# Reading a minibinder interface, mutation by mutation

The target is a bacterial pyridoxamine 5'-phosphate oxidase N-terminal domain-containing protein.

Target sequence: MAEIALTDAMRDALAEVFTTRAFAMIATASKDGVPDMTFKGSMMVWDGEHLAYWERALGTTLRNMQENPNVCVMLTNFTNRTFYKWWGVAECLGEGELRQQVMDRTVAAELDRDPERRGYAIVIRVDKVSELGKITMERGA

Starting 64-residue binder: NFYFEIGNYYVYFVELEDDDTGDTYYVLIFYNKDTKKYKIVSVIIFDKNGDFIAILSEEDLFNQ

A model of the two together, with the target as the first chain:
Amino acid sequence: MAEIALTDAMRDALAEVFTTRAFAMIATASKDGVPDMTFKGSMMVWDGEHLAYWERALGTTLRNMQENPNVCVMLTNFTNRTFYKWWGVAECLGEGELRQQVMDRTVAAELDRDPERRGYAIVIRVDKVSELGKITMERGA
Amino acid sequence: NFYFEIGNYYVYFVELEDDDTGDTYYVLIFYNKDTKKYKIVSVIIFDKNGDFIAILSEEDLFNQ
């Protein structure tokens, strides 16, 4: 089991959401543990230890992360049998330079659905990764 | 189609086709095992050619 080091393969797999049958999802929960899950179109590898995406819906997903930052991101692609899960801690950025940087790297298909740019940059520090159901990376390993 | 469990919920991942348009919908559904109620929480849509149309959150589905 390796330390967290997000890969170009993960970056490429997340980038395929709009061009293949790839499905990225994020699971969140309220402070009381009520779960939620939704598809997300802008999930990306931010750097070796973080994922990021643009949260434009401003609903249950955002509210959950603001009161309980524990998240799980899943990507599945049935065409090439890709199956990642990332567990981490989310930071929700409503202003600032990092928010702008995430916005600048967000795919046009999602950013254009937020014309007023009211969204939050979500930056997720990844603490554990599984591939095809097996844990392959964990922080502190 | 498949499903998995999170806490007291089953979460279903369902593929549906609109017979009129040929669009394909991938739907996430939460089933609460206590209340026996279903809720659609997200949808992703592709057209008949396989091209991406949209990703819709619960908010997109009910606040349109």

The site centers on target strands bearing Phe23, Met25, Pro35, Met37 and Phe39. Around this hydrophobic surface lie the target's Phe18 and Phe78 and its charged Arg21, Asp36, Arg56 and Arg113. The binder meets it with five strands, a loop and a helix.

All structures and binding outcomes here are computed predictions, not measurements. Each step is compared with the working design, the best so far, and its mutations are carried forward only where stated. Residues belong to the binder unless assigned to the target.

## Step 1

Ser42 hydrogen-bonds to target Thr38 and Phe39, and Phe46, also on strand 4, rests against target Phe23. Which way does predicted affinity move with p.Ser42Ala + p.Phe46Lys?

Result: Downward. No reliable binding pose emerges. Losing the hydroxyl, the ring or both could be responsible.

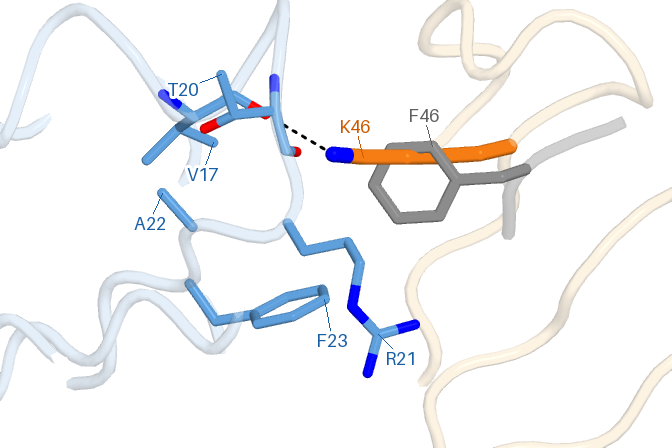
p.Phe46Lys beside target Arg21 and Phe23, with the old side chain gray, the new one orange and target residues blue. Only one of the repeated predictions is pictured each time, with dashes for its possible hydrogen bonds; some don't hold up in repeat predictions, and the text doesn't count them.

## Step 2

Phe13 on strand 2 contacts target Phe23, Phe39 and Phe78. Ile55 on strand 5 touches target Phe39, and its backbone hydrogen-bonds to target Arg56 and Arg113. Is predicted binding better, worse or the same with p.Phe13Leu + p.Ile55Pro?

Result: Worse. The binder cannot be placed with confidence. Proline may distort the strand, though this pair does not isolate its effect.

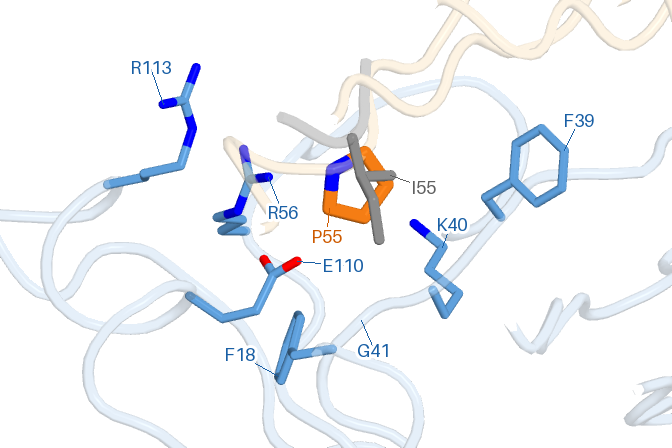
p.Ile55Pro near target Phe39, Arg56 and Arg113.

## Step 3

Phe4 on strand 1 leans on target Met37, while Glu59 in the helix meets target Gly59 and hydrogen-bonds to target Thr60's backbone. What does p.Phe4Tyr + p.Glu59Asn do to modelled affinity?

Result: Lowers it. The pose becomes uncertain. The hydroxyl may suit its greasy surroundings poorly, or asparagine may be too short.

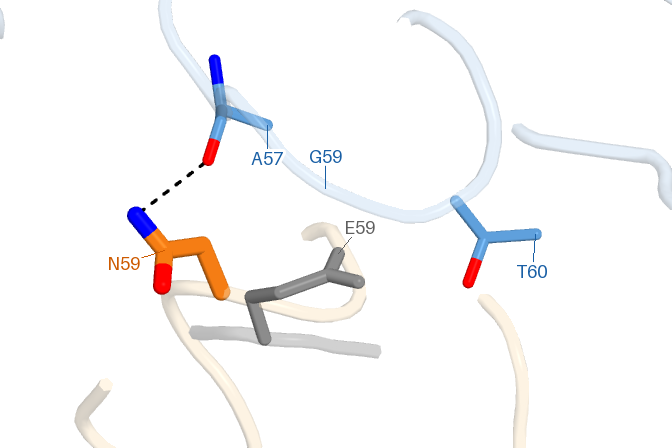
p.Glu59Asn with target Ala57, Gly59 and Thr60.

## Step 4

On strand 2, Tyr9 touches target Pro35, and Phe13 sits among the target's phenylalanines. True or false: with p.Tyr9Trp + p.Phe13Glu, the binder is predicted to bind less well.

Result: True, by a wide margin. No dependable pose remains to inspect, but a charge among aromatic rings is a plausible cause.

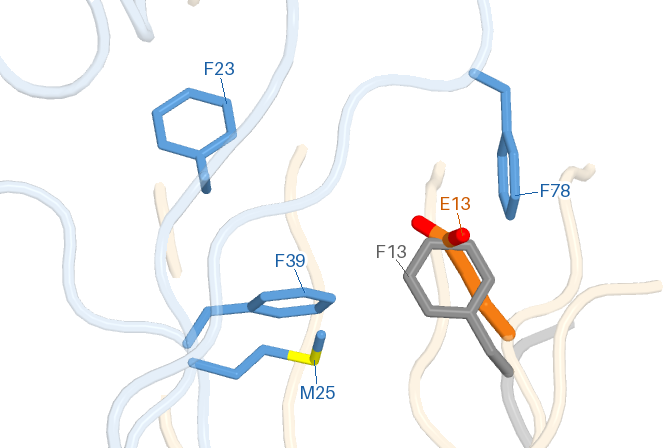
p.Phe13Glu facing target Phe23, Phe39 and Phe78.

## Step 5

Ile6 on strand 1 lies against target Pro35. How would predicted binding shift with p.Ile6Leu?

Result: It would probably not shift. Leucine keeps the contact, suggesting that either shape serves. Ile55 loses its hydrogen bond to target Arg113 at no evident cost.

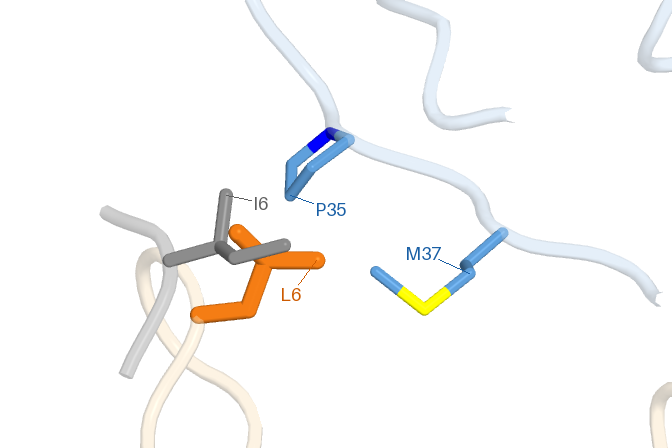
p.Ile6Leu beside target Pro35 and Met37.

## Step 6

Val41 on strand 4 only grazes target Asp36, Met37 and Thr38. Before it goes on an order sheet, is p.Val41Leu expected to hurt binding?

Result: No, it is essentially neutral. Leucine reaches target Met37 as Phe30 loses that contact, so the changes may cancel.

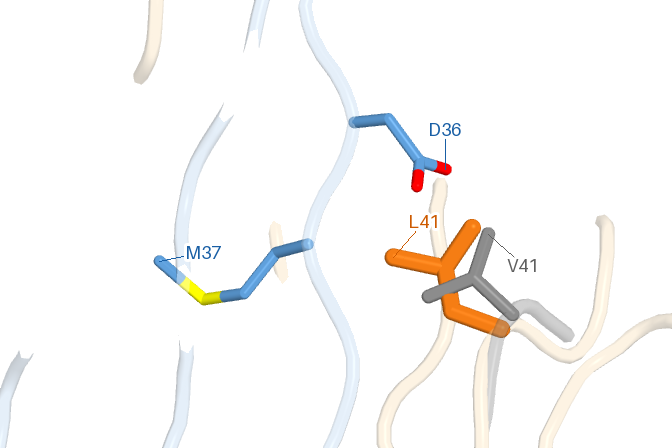
p.Val41Leu near target Asp36 and Met37.

## Step 7

Phe46 rests against target Phe23. Which way does predicted affinity move with p.Phe46Tyr?

Result: Upward, and Tyr46 joins the working design. It lies against target Arg21 and hydrogen-bonds to the backbone of target Val17, Thr20 and Ala22, while Ile55 gains contact with target Lys40. The hydroxyl probably anchors the ring to polar groups that phenylalanine cannot use.

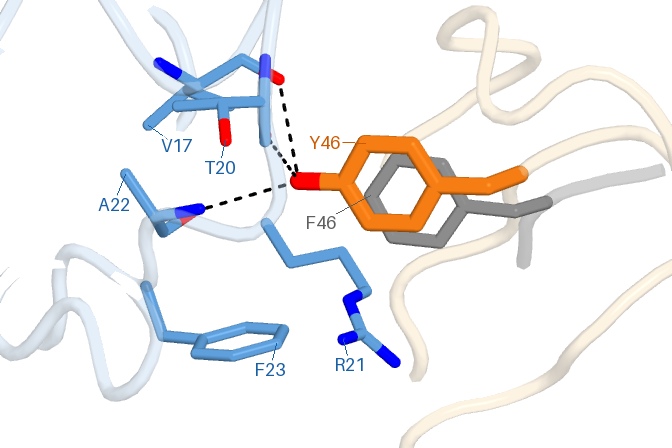
p.Phe46Tyr with target Val17, Thr20, Arg21 and Ala22.

## Step 8

Tyr26 on strand 3 touches target Arg21 and Phe23, hydrogen-bonding to the arginine. Is predicted binding better, worse or the same with p.Tyr26Trp?

Result: Worse. Tryptophan touches both but loses the bond. Its bulk may also unsettle neighbors, as Ile44 leaves target Phe23 and Tyr46 loses its bond to target Val17.

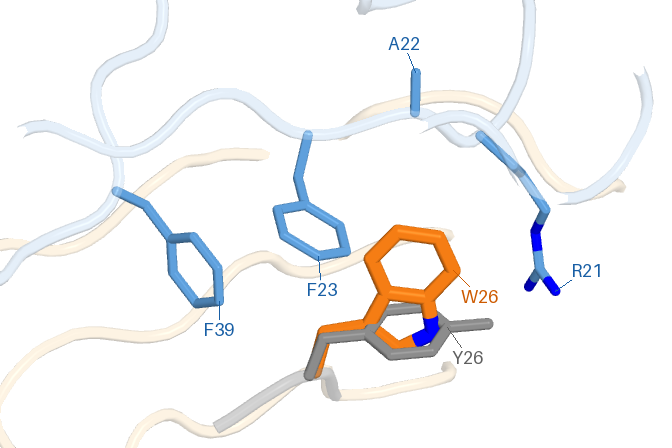
p.Tyr26Trp beside target Arg21 and Phe23.

## Step 9

Glu59 contacts target Ala57 and Gly59 and hydrogen-bonds to target Thr60's backbone. What does p.Glu59Ser do to modelled affinity?

Result: Lowers it. Serine merely brushes target Ala57 and seems too short to hold this loop. A new hydrogen bond from Glu58 to target Thr60 does not compensate.

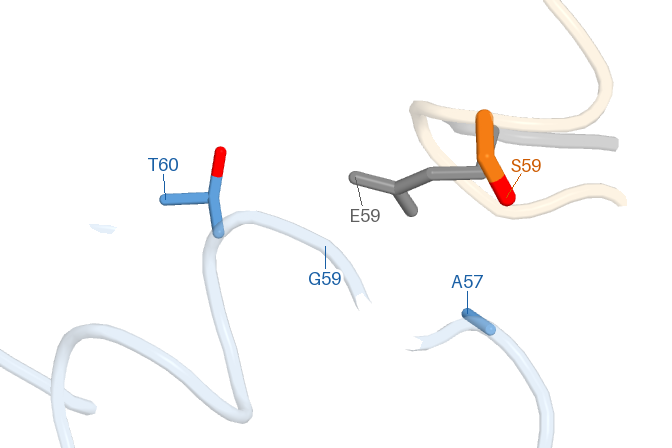
p.Glu59Ser near target Ala57, Gly59 and Thr60.

## Step 10

Phe52, in a loop, lies against target Phe18. True or false: with p.Phe52Glu, the binder is predicted to bind less well.

Result: True. Glutamate still touches target Phe18 and forms a salt bridge with target Arg113, but Asp60 loses its own bridge to that arginine. The binder apparently sacrifices aromatic packing just to relocate a charge pair.

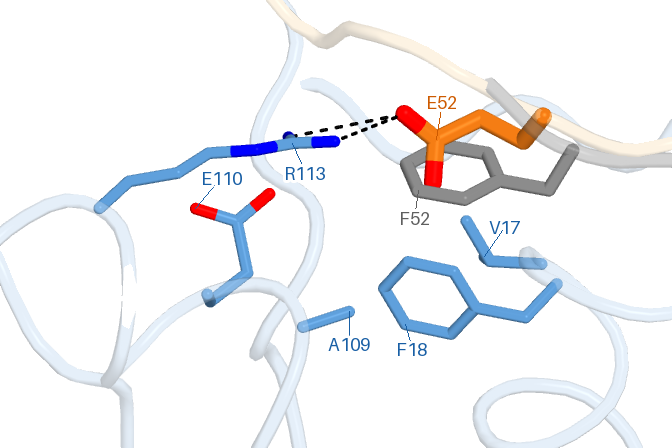
p.Phe52Glu with target Phe18 and Arg113.

## Step 11

Ile44 on strand 4 contacts target Phe23 and Phe39. How would predicted binding shift with p.Ile44Gln?

Result: It would probably strengthen, and Gln44 is carried forward. Glutamine keeps both contacts and hydrogen-bonds to target Ala22's backbone, while Thr24 gains a bond to target Arg21. A polar tip likely works here because it finds a partner.

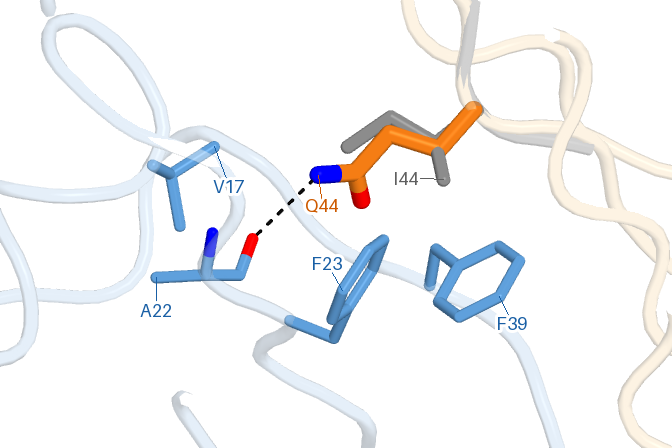
p.Ile44Gln beside target Ala22, Phe23 and Phe39.

## Step 12

Ala54 on strand 5 scarcely reaches target Arg113, and Glu59 now rests on target Ala57. Before ordering, should we expect p.Ala54Trp + p.Glu59Phe to hurt binding?

Result: Yes, predicted binding suffers badly. Tryptophan contacts target Arg56 and Arg113, and phenylalanine touches target Ala57, but hydrogen bonds from Thr24 to target Arg21 and Tyr46 to target Val17 disappear. The added bulk may shift how the binder sits.

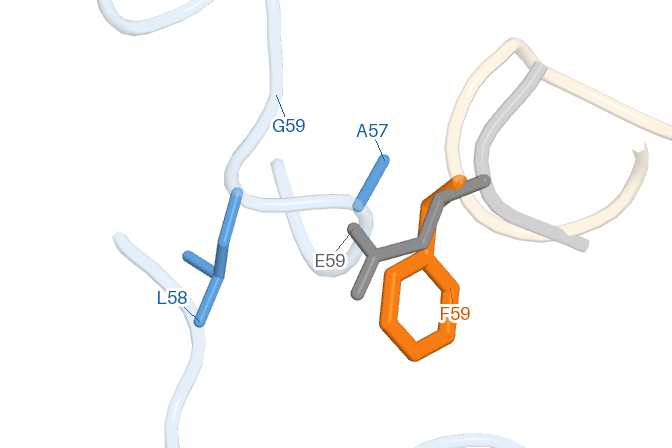
p.Glu59Phe near target Ala57, Leu58 and Gly59.

## Step 13

Phe13 contacts target Phe23, Phe39 and Phe78, while Val41 skims target Asp36, Met37 and Thr38. Which way does predicted affinity move with p.Phe13Leu + p.Val41Lys?

Result: Upward, and both mutations are kept. Leucine retains target Phe23 and Phe39, and lysine forms a salt bridge with target Asp36. The bridge may drive the gain, but neither mutation is tested alone.

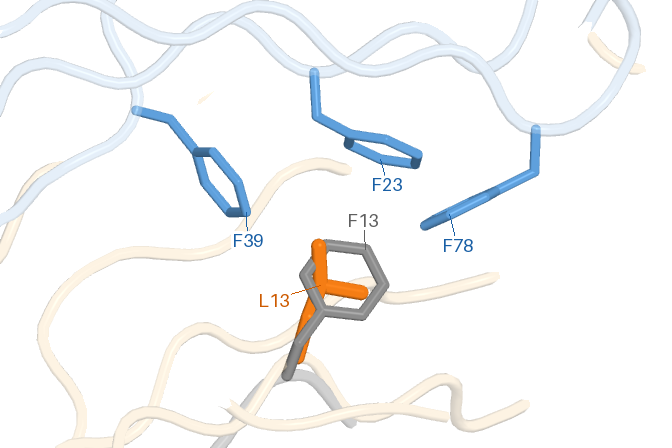
p.Phe13Leu facing target Phe23, Phe39 and Phe78.

## Step 14

Tyr3 on strand 1 makes no lasting target contact. Is predicted binding better, worse or the same with p.Tyr3Leu?

Result: About the same. Leucine only brushes target Phe78, so this position probably contributes little.

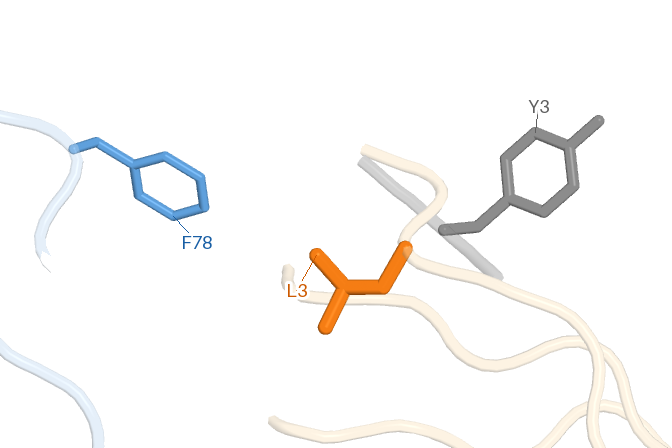
p.Tyr3Leu near target Phe78.

## Step 15

Phe4 contacts target Met37 and Met74, and Phe30 on strand 3 contacts target Asp36 and Met37. What does p.Phe4Tyr + p.Phe30Tyr do to modelled affinity?

Result: Lowers it sharply. Tyr4 sits against target Met25 and Met74, and Tyr30 hydrogen-bonds to target Met37's backbone. However, Ser42 loses its bond to target Thr38, and Tyr9 and Leu28 lose contacts. Accommodating the hydroxyls may disrupt the surrounding fit.

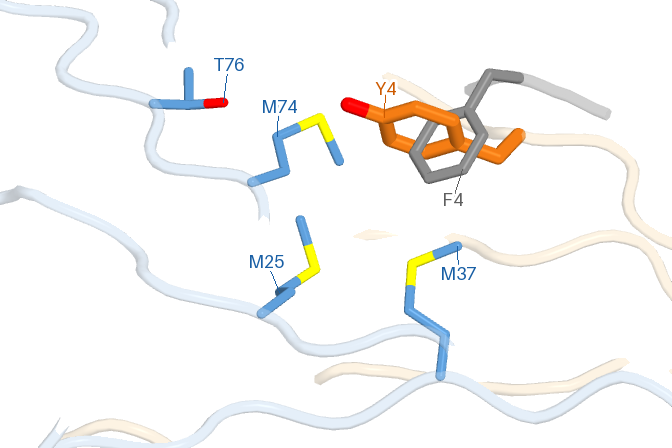
p.Phe4Tyr among target Met25, Met37 and Met74.

## Step 16

Ala54 lies just within reach of target Arg113. True or false: with p.Ala54Tyr, the binder is predicted to bind less well.

Result: False; it is expected to bind about as well. Tyrosine rests on target Arg113, which also regains bonds to Ile55 and Asp60. These added contacts leave the unchanged outcome unexplained.

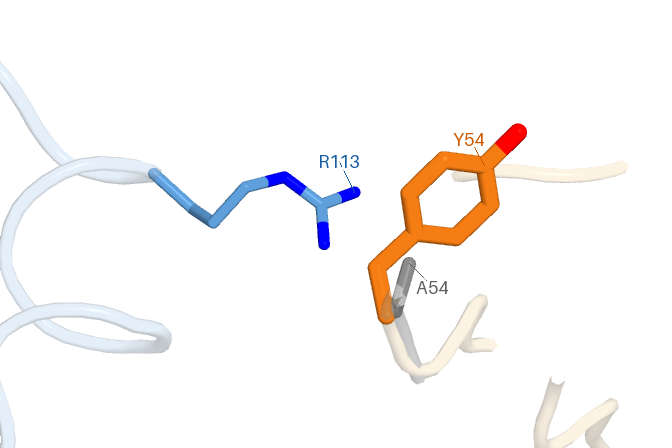
p.Ala54Tyr beside target Arg113.

## Step 17

Leu13 touches target Phe23 and Phe39, and Asp60 in the helix forms a salt bridge with target Arg56. How would predicted binding shift with p.Leu13Ile + p.Asp60Glu?

Result: It would probably strengthen, and both enter the working design. Isoleucine additionally reaches target Met25 and Phe78, glutamate preserves the bridge, and Glu59 gains a hydrogen bond to target Thr60. Fuller packing, a better-seated helix or both may account for this.

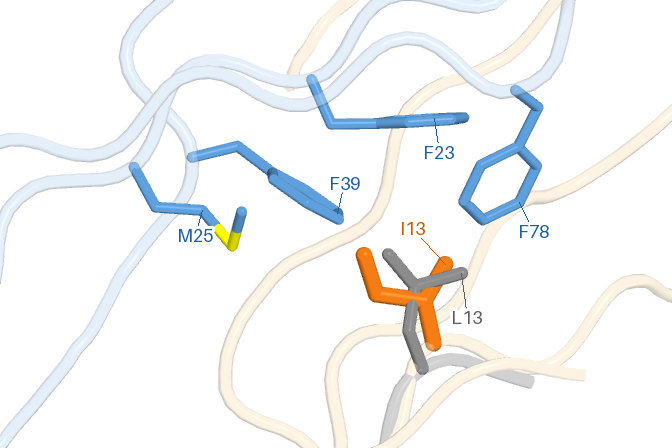
p.Leu13Ile with target Phe23, Met25, Phe39 and Phe78.

## Step 18

Leu28 on strand 3 contacts target Met37, Thr38 and Phe39. Tyr46 touches target Arg21 and hydrogen-bonds to the backbone of target Val17 and Thr20. Before it is ordered, is p.Leu28Met + p.Tyr46Leu expected to hurt binding?

Result: Yes, severely. Methionine adds target Met25 to its contacts, but Ile13 loses target Phe23 and Met25. Leu46 still touches target Arg21 but cannot make the hydrogen bonds. Either disruption could matter.

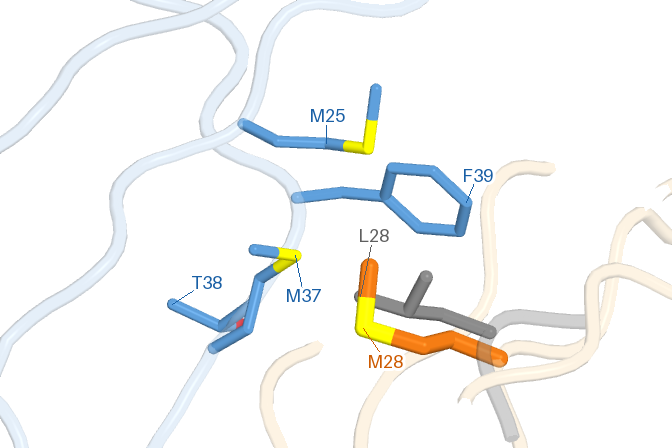
p.Leu28Met near target Met25, Met37, Thr38 and Phe39.

## Step 19

Tyr9 rests on target Pro35, and Glu60 pairs with target Arg56. Which way does predicted affinity move with p.Tyr9Pro + p.Glu60Ile?

Result: Steeply downward. Neither new residue keeps hold of the target, and Phe2, Phe4 and Ile6 all lose contacts. Proline may deform the sheet, compounding the loss of the salt bridge.

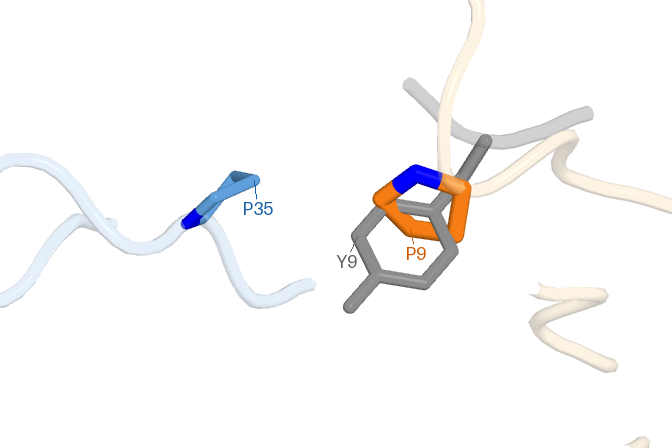
p.Tyr9Pro beside target Pro35.

## What this target wants

The best design comes from step 17 and carries p.Phe13Ile + p.Val41Lys + p.Ile44Gln + p.Phe46Tyr + p.Asp60Glu. It is predicted to bind far better than the start, with a confidently modelled interface.

Final sequence: NFYFEIGNYYVYIVELEDDDTGDTYYVLIFYNKDTKKYKIKSVQIYDKNGDFIAILSEEELFNQ

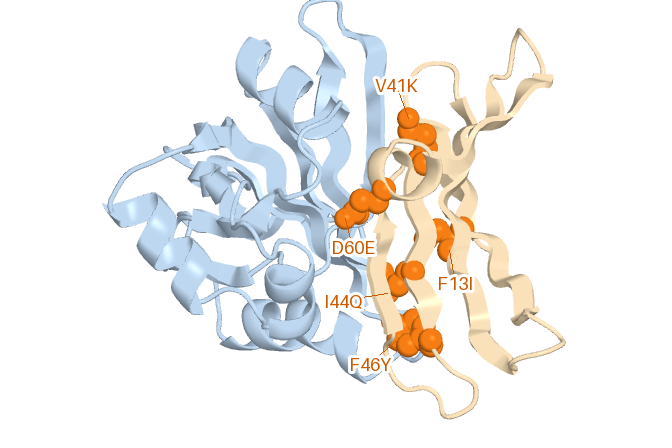
The final complex, with the target pale blue, the binder pale orange and side chains that differ from the start as orange spheres.

The predictions favor a hydrophobic center, with Phe4, Ile13, Leu28 and Phe30 covering the target's methionines and phenylalanines. Further out, Tyr9 and either isoleucine or leucine at position 6 cover target Pro35, and Phe52 meets target Phe18.

Around that center, they favor polar groups that reach a partner while preserving packing. Tyr46 and Gln44, which bond to the target backbone, have the clearest support because each helps as a single mutation. Single mutations also support keeping Tyr26 by target Arg21 and the long Glu59 by target Thr60. Ser42 by target Thr38, Lys41 by target Asp36 and an acid at position 60 by target Arg56 fit the pattern, although their evidence comes from paired mutations.

The predictions disfavor tryptophan at binder position 26, serine at 59 and glutamate at 52. Paired mutations also caution against charge at 13, hydroxyls at 4 and 30, large rings at both 54 and 59, and proline in the strands. An added contact offers little when it displaces an existing one.